User: The target is an HTH cro/C1-type domain-containing protein from Alphaproteobacteria.

Target sequence: MSEISTKAPDPMDIALGAAVRIRRRTIGMSQEALAEQCGVSFQQIQKYENGTNRISFSRLVQISRALKCRVTDLMDVFDGADKETGEDLDLLTRMRTPGALELLSAYERLPSDVRSSLVNLVRTLTAERAAAAPTPREKAERTTVPA

Starting binder sequence: SMEAEIEANFTDEAAAAHLRRNEGLMGLPPRPPYSPRKLAVVRRIIVRDMKEALRNGAAPDDLRRQMAALR

Modelled complex:
């Protein structure tokens, strides 16, 4: 992988960006507010969170201060990689899908029986779509496990 | 080469010291031991920053001073 000259984002930058997004949303901060505290444009924050821009260490320190956490708090996902090789990075990539974090947040507030019904509905809808576009789902062999 | 010098000078121990220093400057008590994977990420980011500075024309002696100061 590293020998291939690729324009694809580095998995490390994807994981860091996702951690920033998760922490920012957890404390109720907008991308614009984070950008103001770091002295950058909100488009730059969007690129950081998507993993399409490298985050320098000094910038990561600024971001962690704005998010009221340690730099190492943004790196917890890397500790988990020992147990699930590559799986945490793949999950974080999928969370970049527009609306995914908002859906998860709402899902967590639902009663467990409603959550099960929602998962069944989504399975039905995605099965109907599988006949039209089987290739995009083949990169993710792992099934989502309902909470 | 300067790139090899950068990689040789920034070890996991240096990364741990850098984290302790940043936590102290933030007014937080340090929280060692830092996990080996987190140290590797910190090292990788800082080495990447230094290599980018070199590509952008930073003088090798300036980078050597920066590396000394990061410890």

All structures and binding outcomes here are computed predictions, and none comes from an assay.

The first mutant changes L to V at position 28 and V to I at position 41 of the binder. What happens?

Expert: In the starting design, our first reference, loop residue L28 rests against target R70, and V41 in helix 3 sits against target M12, M75 and F78. The mutant ranks worse. Both new side chains keep those partners, and binder E23 even adds packing with target R70 and a hydrogen bond to target T72, so the contacts don't explain the decline.

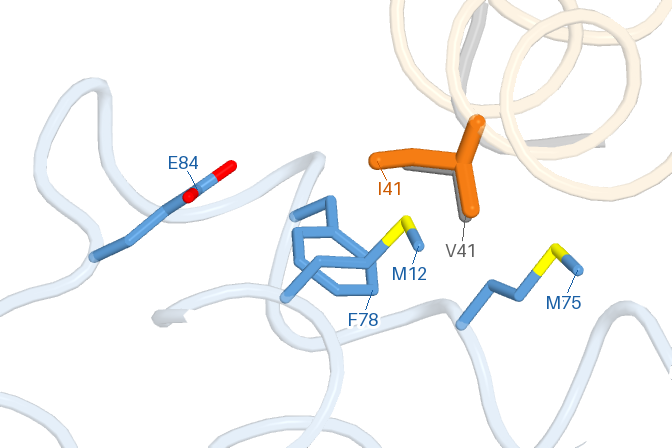
V to I at position 41 near target M12, M75 and F78, with the old side chain gray, the new one orange and target residues blue. Only one of the repeated predictions is pictured each time, with dashes for its possible hydrogen bonds; a bond that most other predictions lack is treated as absent in the text.

User: What about P to Y at position 29 with R to W at position 48?

Expert: The backbone of loop residue P29 hydrogen-bonds to target R70. R48, in helix 3, forms a salt bridge with target D13, bonds to the target's I55 backbone and lies against its like-charged R54. Predicted affinity is much lower. Tyrosine keeps the backbone bond, but tryptophan only rests on target R54 and S56. Losing arginine's polar links may contribute, as may losing proline's stiffness in the loop.

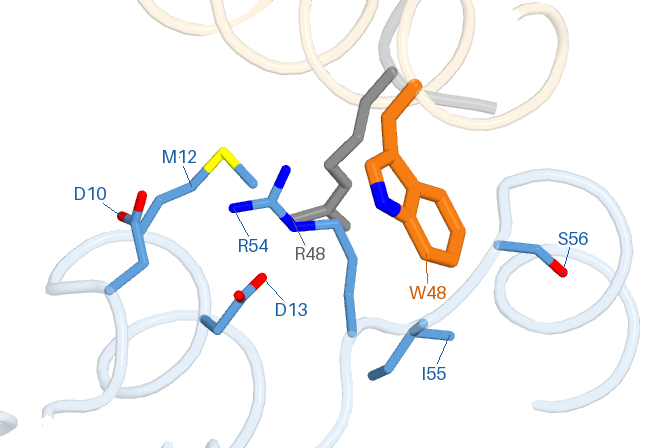
R to W at position 48, with target D13, R54, I55 and S56.

User: And E to F at position 23 with R to Y at position 31?

Expert: E23, in helix 2, forms a salt bridge with target R70. Loop residue R31 lies against that same arginine and pairs with target D73. These mutations are predicted to weaken binding sharply. Phenylalanine touches R70 without offsetting its charge, and tyrosine has no lasting contact. Removing both salt bridges probably outweighs the contacts that binder N22 and R37 pick up.

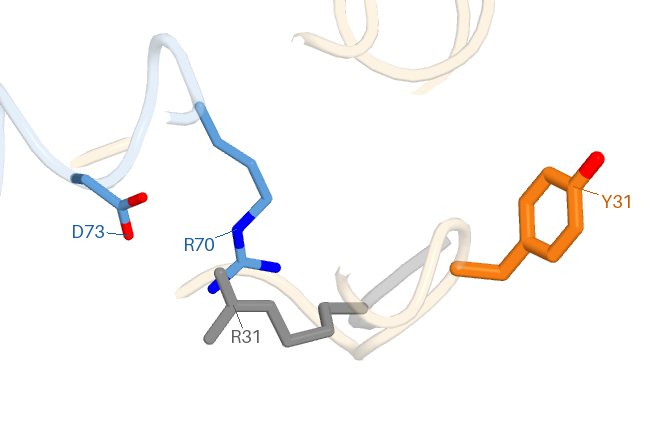
R to Y at position 31, with target R70 and D73.

User: How do I to V at position 45 and D to E at position 49 fare?

Expert: Both sit in helix 3. I45 touches target M12, S56 and F57, while D49 meets S56 and hydrogen-bonds to the F57 backbone. This mutant ranks worse. The new residues keep those partners, but binder R48 trades its bond to the target's I55 backbone for a salt bridge with target D10. Side-chain length seems to matter here even when the chemistry is preserved.

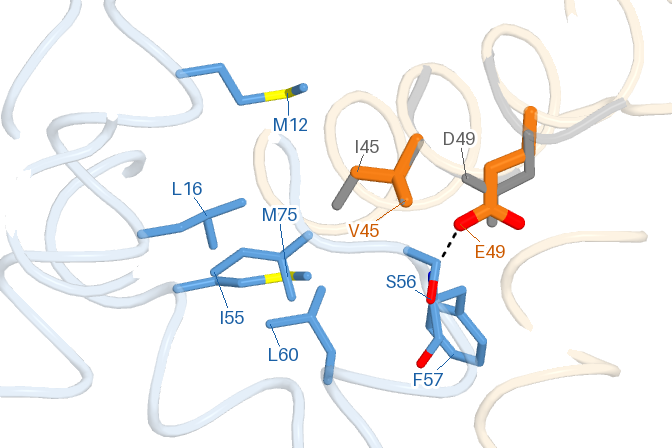
I to V at position 45 and D to E at position 49, with target M12, S56 and F57.

User: What comes of E to Q at position 23 and D to T at position 49?

Expert: E23 pairs with target R70, and D49 bonds to the backbone of target F57. The mutant ranks far worse. It cannot be placed reliably on the target, so its contacts are unknown. Both mutations remove a negative charge, suggesting that at least one of these acids helps anchor the binder.

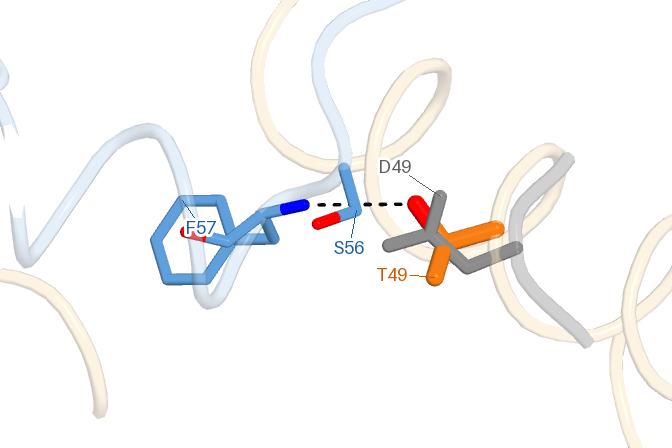
D to T at position 49, with target S56 and F57.

User: What about R to I at position 44 with D to H at position 49?

Expert: R44, in helix 3, forms a salt bridge with target D10 and leans on target M12; D49 engages target S56 and F57. Predicted affinity falls steeply. Isoleucine retains only M12, and histidine grazes S56 without bonding to F57. Binder I45 also loses target M12, and binder R48 its bond to target I55. A carboxylate readily accepts a backbone hydrogen bond, and a bulkier ring may unsettle this stretch, though the lost salt bridge could also be responsible.

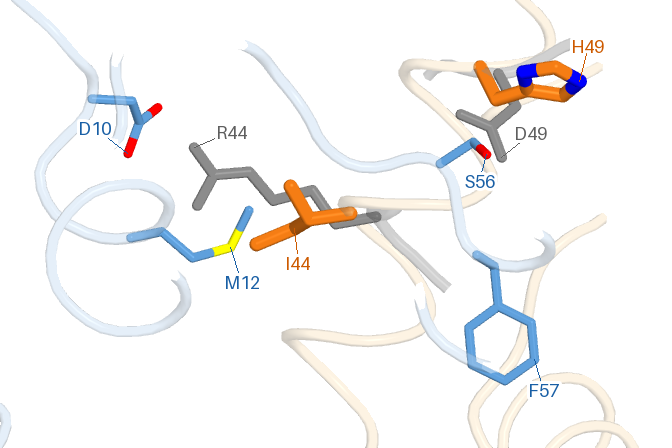
R to I at position 44 and D to H at position 49, with target D10, M12, S56 and F57.

User: And H to L at position 18 with N to T at position 22?

Expert: In helix 2, H18 rests against target F57, while N22 only brushes target F57 and V61. The pair is predicted to strengthen binding, and this mutant becomes the reference. Leucine stays on F57, and threonine now sits against V61. A nonpolar leucine and threonine's methyl group plausibly suit this hydrophobic patch, but neither can be credited alone.

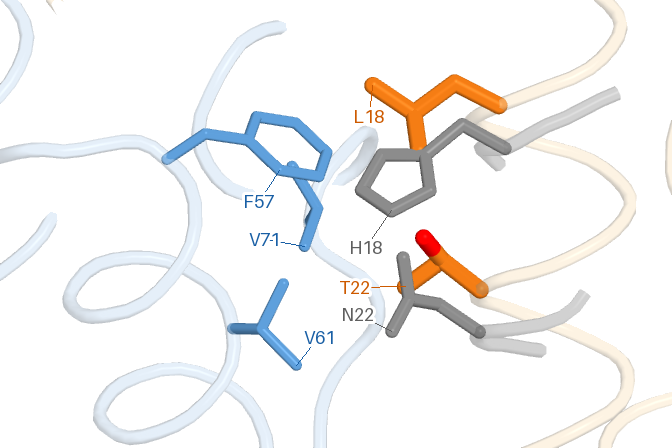
H to L at position 18 and N to T at position 22, with target F57, V61 and V71.

User: What do V to M at position 41 and R to N at position 44 do?

Expert: V41 touches target M12, M75 and F78, and R44 reaches target D10 and M12. The result ranks worse than the new reference. Methionine exchanges F78 for target L16, and asparagine keeps M12 but loses D10. Binder R48 now pairs with D10, apparently without making up for the altered packing or the missing arginine.

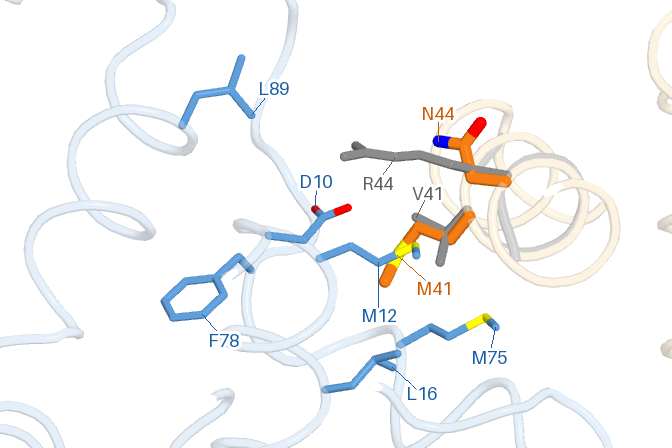
V to M at position 41 and R to N at position 44, with target D10, M12, L16, M75 and F78.

User: How about L to F at position 18 with R to A at position 65?

Expert: L18 lies on target F57, whereas the binder's R65, in helix 4, has no stable target contact. Predicted affinity is lower. Phenylalanine still meets F57 and alanine remains unengaged, so the contacts offer no clear cause.

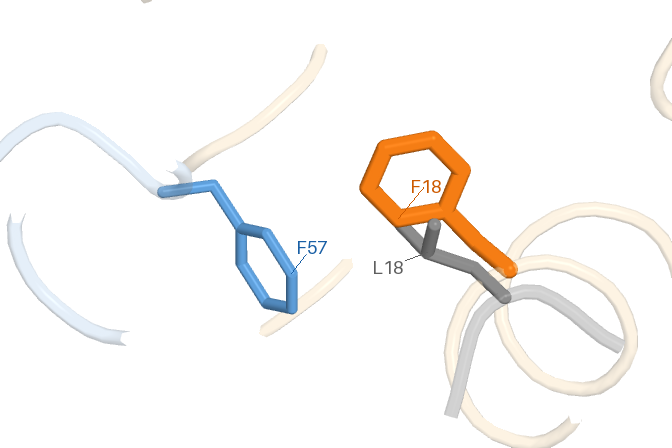
L to F at position 18, with target F57.

User: What about A to S at position 14 and I to V at position 46?

Expert: A14, in helix 2, makes no lasting target contact, and I46, in helix 3, touches target F57. This mutant ranks better, so both mutations join L18 and T22 in the reference. Serine finds no partner, and valine keeps F57. The smaller side chain might fit the ring more comfortably, but the contacts don't account for the gain.

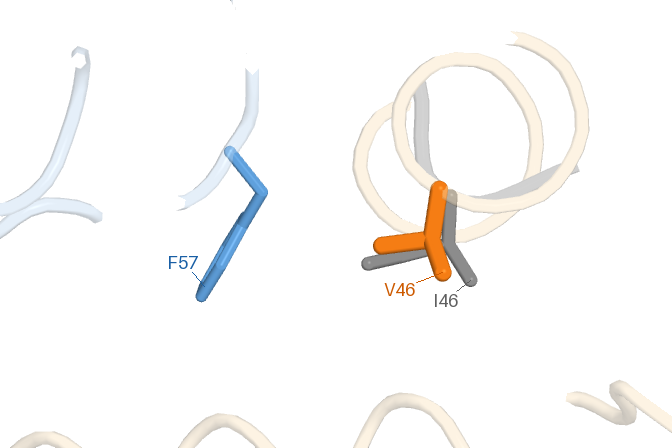
I to V at position 46, with target F57.

User: And E to K at position 23 with L to F at position 28?

Expert: Both old residues engage target R70, E23 by charge and L28 by packing. Binding is predicted to weaken. The salt bridge disappears, K23 instead bonds through its backbone to target R65, and phenylalanine hardly reaches R70. Binder M26 and Y34 also lose target R65 and T72, respectively. Repulsion between lysine and R70, or the larger loop residue, may shift this region.

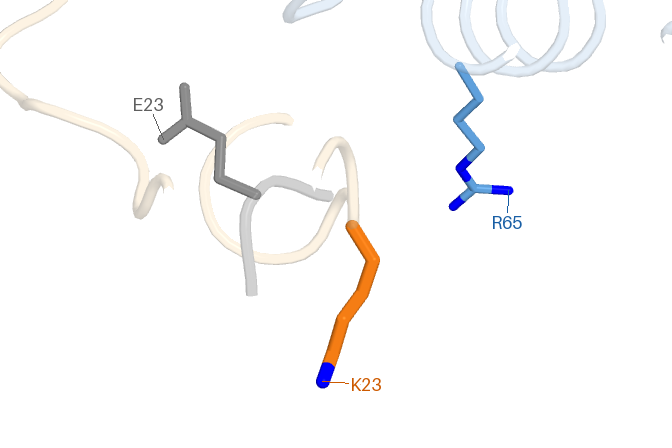
E to K at position 23 near target R65, with the old binder overlaid on the new pose.

User: What happens with R to W at position 31 and K to H at position 38?

Expert: In this reference, R31 lies against target R70. K38, in helix 3, runs along target T72 and M75, bonds to the T72 backbone and forms salt bridges with target D76 and D79. The mutant ranks worse. Tryptophan has no steady partner, while histidine keeps T72 and M75 and hydrogen-bonds to D76. Binder S35 loses D79, although binder R37 picks it up. Short and mostly neutral, histidine is probably a poor substitute beside these acids.

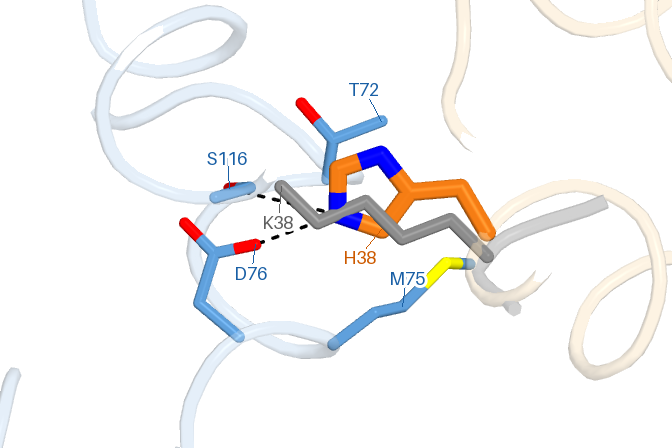
K to H at position 38 near target T72, M75 and D76, with the old binder overlaid on the new pose.

User: How do T to W at position 22 and K to L at position 38 compare?

Expert: T22 touches target V61, and K38 links target T72, M75, D76 and D79. Predicted affinity is far lower than the reference's. Tryptophan covers target F57 and V61, and leucine retains packing with T72 and M75 but none of lysine's polar bonds. Binder Y34 loses T72, and binder I45 loses target S56. This again suggests that lysine's charge matters, though tryptophan's bulk could share the blame.

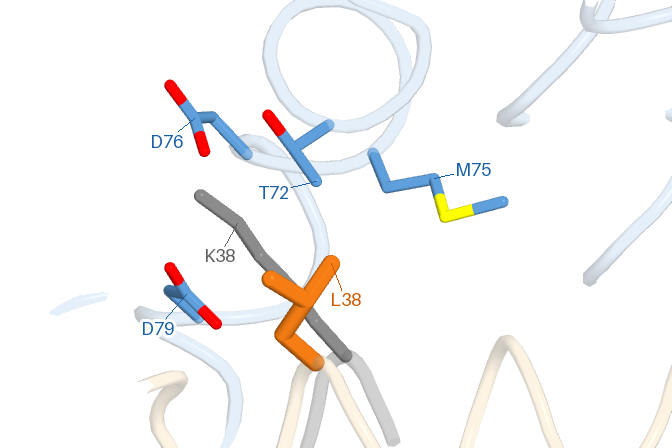
K to L at position 38, with target T72, M75, D76 and D79.

User: What about R to Y at position 48 with R to V at position 55?

Expert: Both arginines sit in helix 3 near the positive target R54, and R48 also pairs with target D13. Predicted affinity is essentially unchanged, and the reference stays. Tyrosine rests on R54 without the D13 bridge, valine makes no stable contact, and R54 gains a salt bridge with binder D49 and a bond to the binder's I45 backbone. These gains and reduced repulsion may balance the loss.

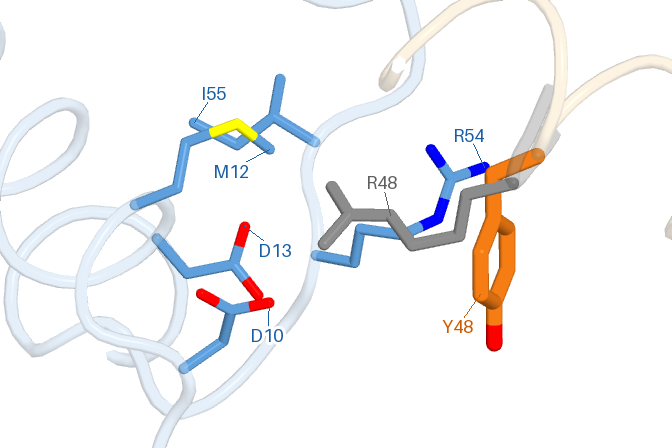
R to Y at position 48, with target D13, R54 and I55.

User: And M to E at position 26 with R to P at position 31?

Expert: M26, in helix 2, leans on target R65, and R31 on target R70. The mutations are predicted to weaken binding. Neither new residue holds a target contact, and binder E23 loses its salt bridge with R70, instead packing there and bonding to target T72. Lost packing or a loop reshaped by proline could be the cause.

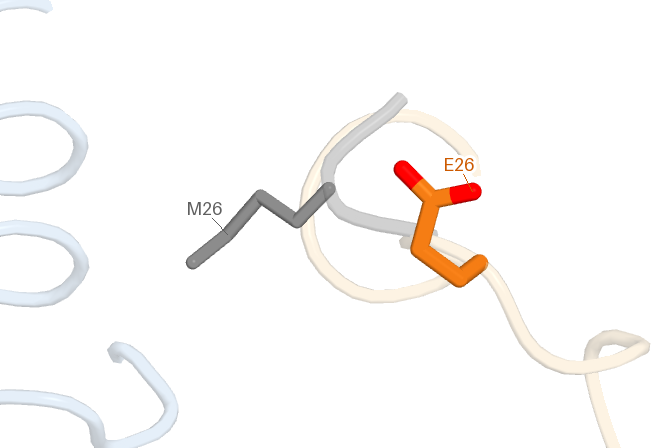
M to E at position 26, with the old binder overlaid on the new pose and no target residue near enough to draw.

User: What comes of S to A at position 14 and L to H at position 18?

Expert: S14 has no steady partner, and L18 touches target F57. Restoring both starting residues ranks worse. Alanine stays unengaged and histidine still meets F57. This fits a preference for leucine beside that ring, although position 14 changes too.

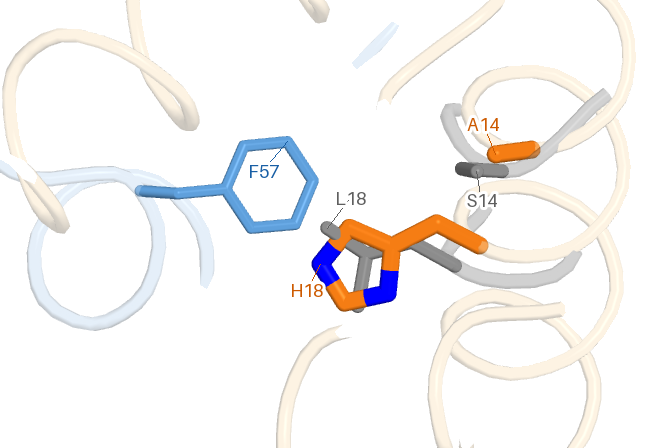
S to A at position 14 and L to H at position 18, with target F57.

User: How about E to D at position 23 with R to E at position 31?

Expert: E23 pairs with target R70, while R31 puts a like charge against it. The mutant ranks about level with the reference and is not carried forward. Both new acids form salt bridges with R70. An extra charge pair evidently need not help, perhaps because water competes for it or the shorter aspartate offsets the benefit.

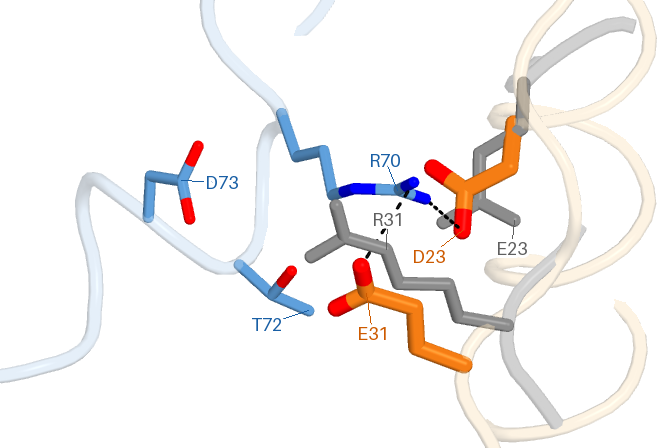
E to D at position 23 and R to E at position 31, with target R70, T72 and D73.

User: And L to F at position 18 with R to P at position 31?

Expert: L18 rests on target F57, and R31 on target R70. Predicted affinity is lower. Phenylalanine keeps F57, proline only skims R70, and binder I45 loses target S56. Each mutation appears in an earlier mutant that also ranks worse, so ring bulk and loop distortion are both plausible reasons.

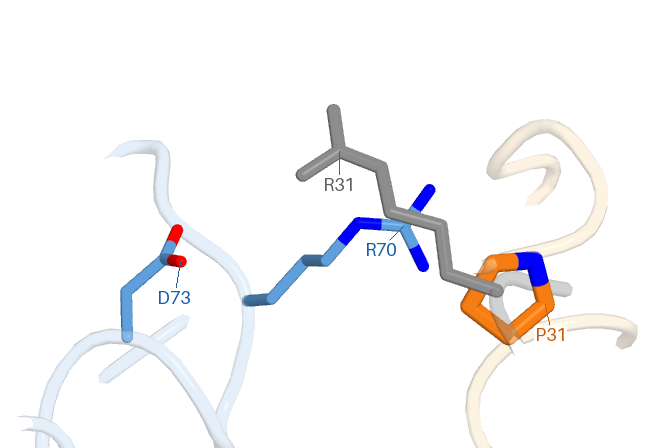
R to P at position 31, with target R70 and D73.

User: Which design ranks best overall, and what does this target want from a binder?

Expert: The best carries A to S at position 14, H to L at position 18, N to T at position 22 and I to V at position 46. It ranks far better than the start, with a confidently predicted interface.

Final sequence: SMEAEIEANFTDESAAALLRRTEGLMGLPPRPPYSPRKLAVVRRIVVRDMKEALRNGAAPDDLRRQMAALR

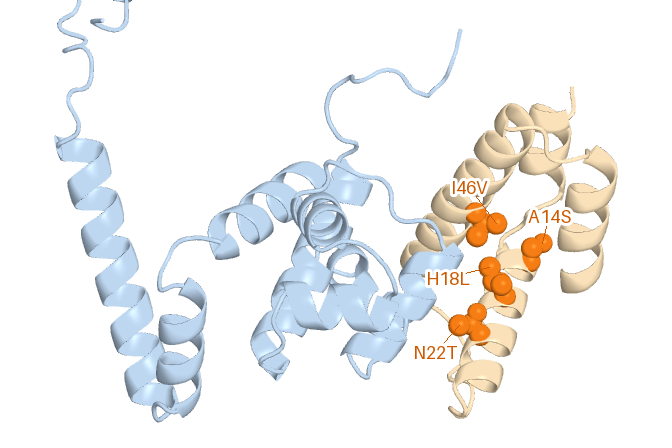
The final complex, with the target pale blue, the binder pale orange and side chains that differ from the start as orange spheres.

The predictions favor modestly sized side chains over the target's hydrophobic surface: binder L18, L19, V42, I45 and V46 around target F57, T22 on target V61, and V41 against target M12, M75 and F78.

Around that core, they favor matched polar groups: lysine at 38 for target D76 and D79, arginine at 44 for target D10, an acid at 23 for target R70, and aspartate at 49 for the target's F57 backbone. Binder M26 and L28 add packing against target R65 and R70. Tyrosine at 48 is tolerated alongside valine at 55, as is glutamate at 31 alongside aspartate at 23.

They disfavor removing the charges at binder positions 23, 38, 44 and 49, putting aromatic rings at 18 or 22, and introducing aromatics at 28, 29 or 31 or proline at 31. Because every mutant combines two mutations, each single-position preference remains an inference.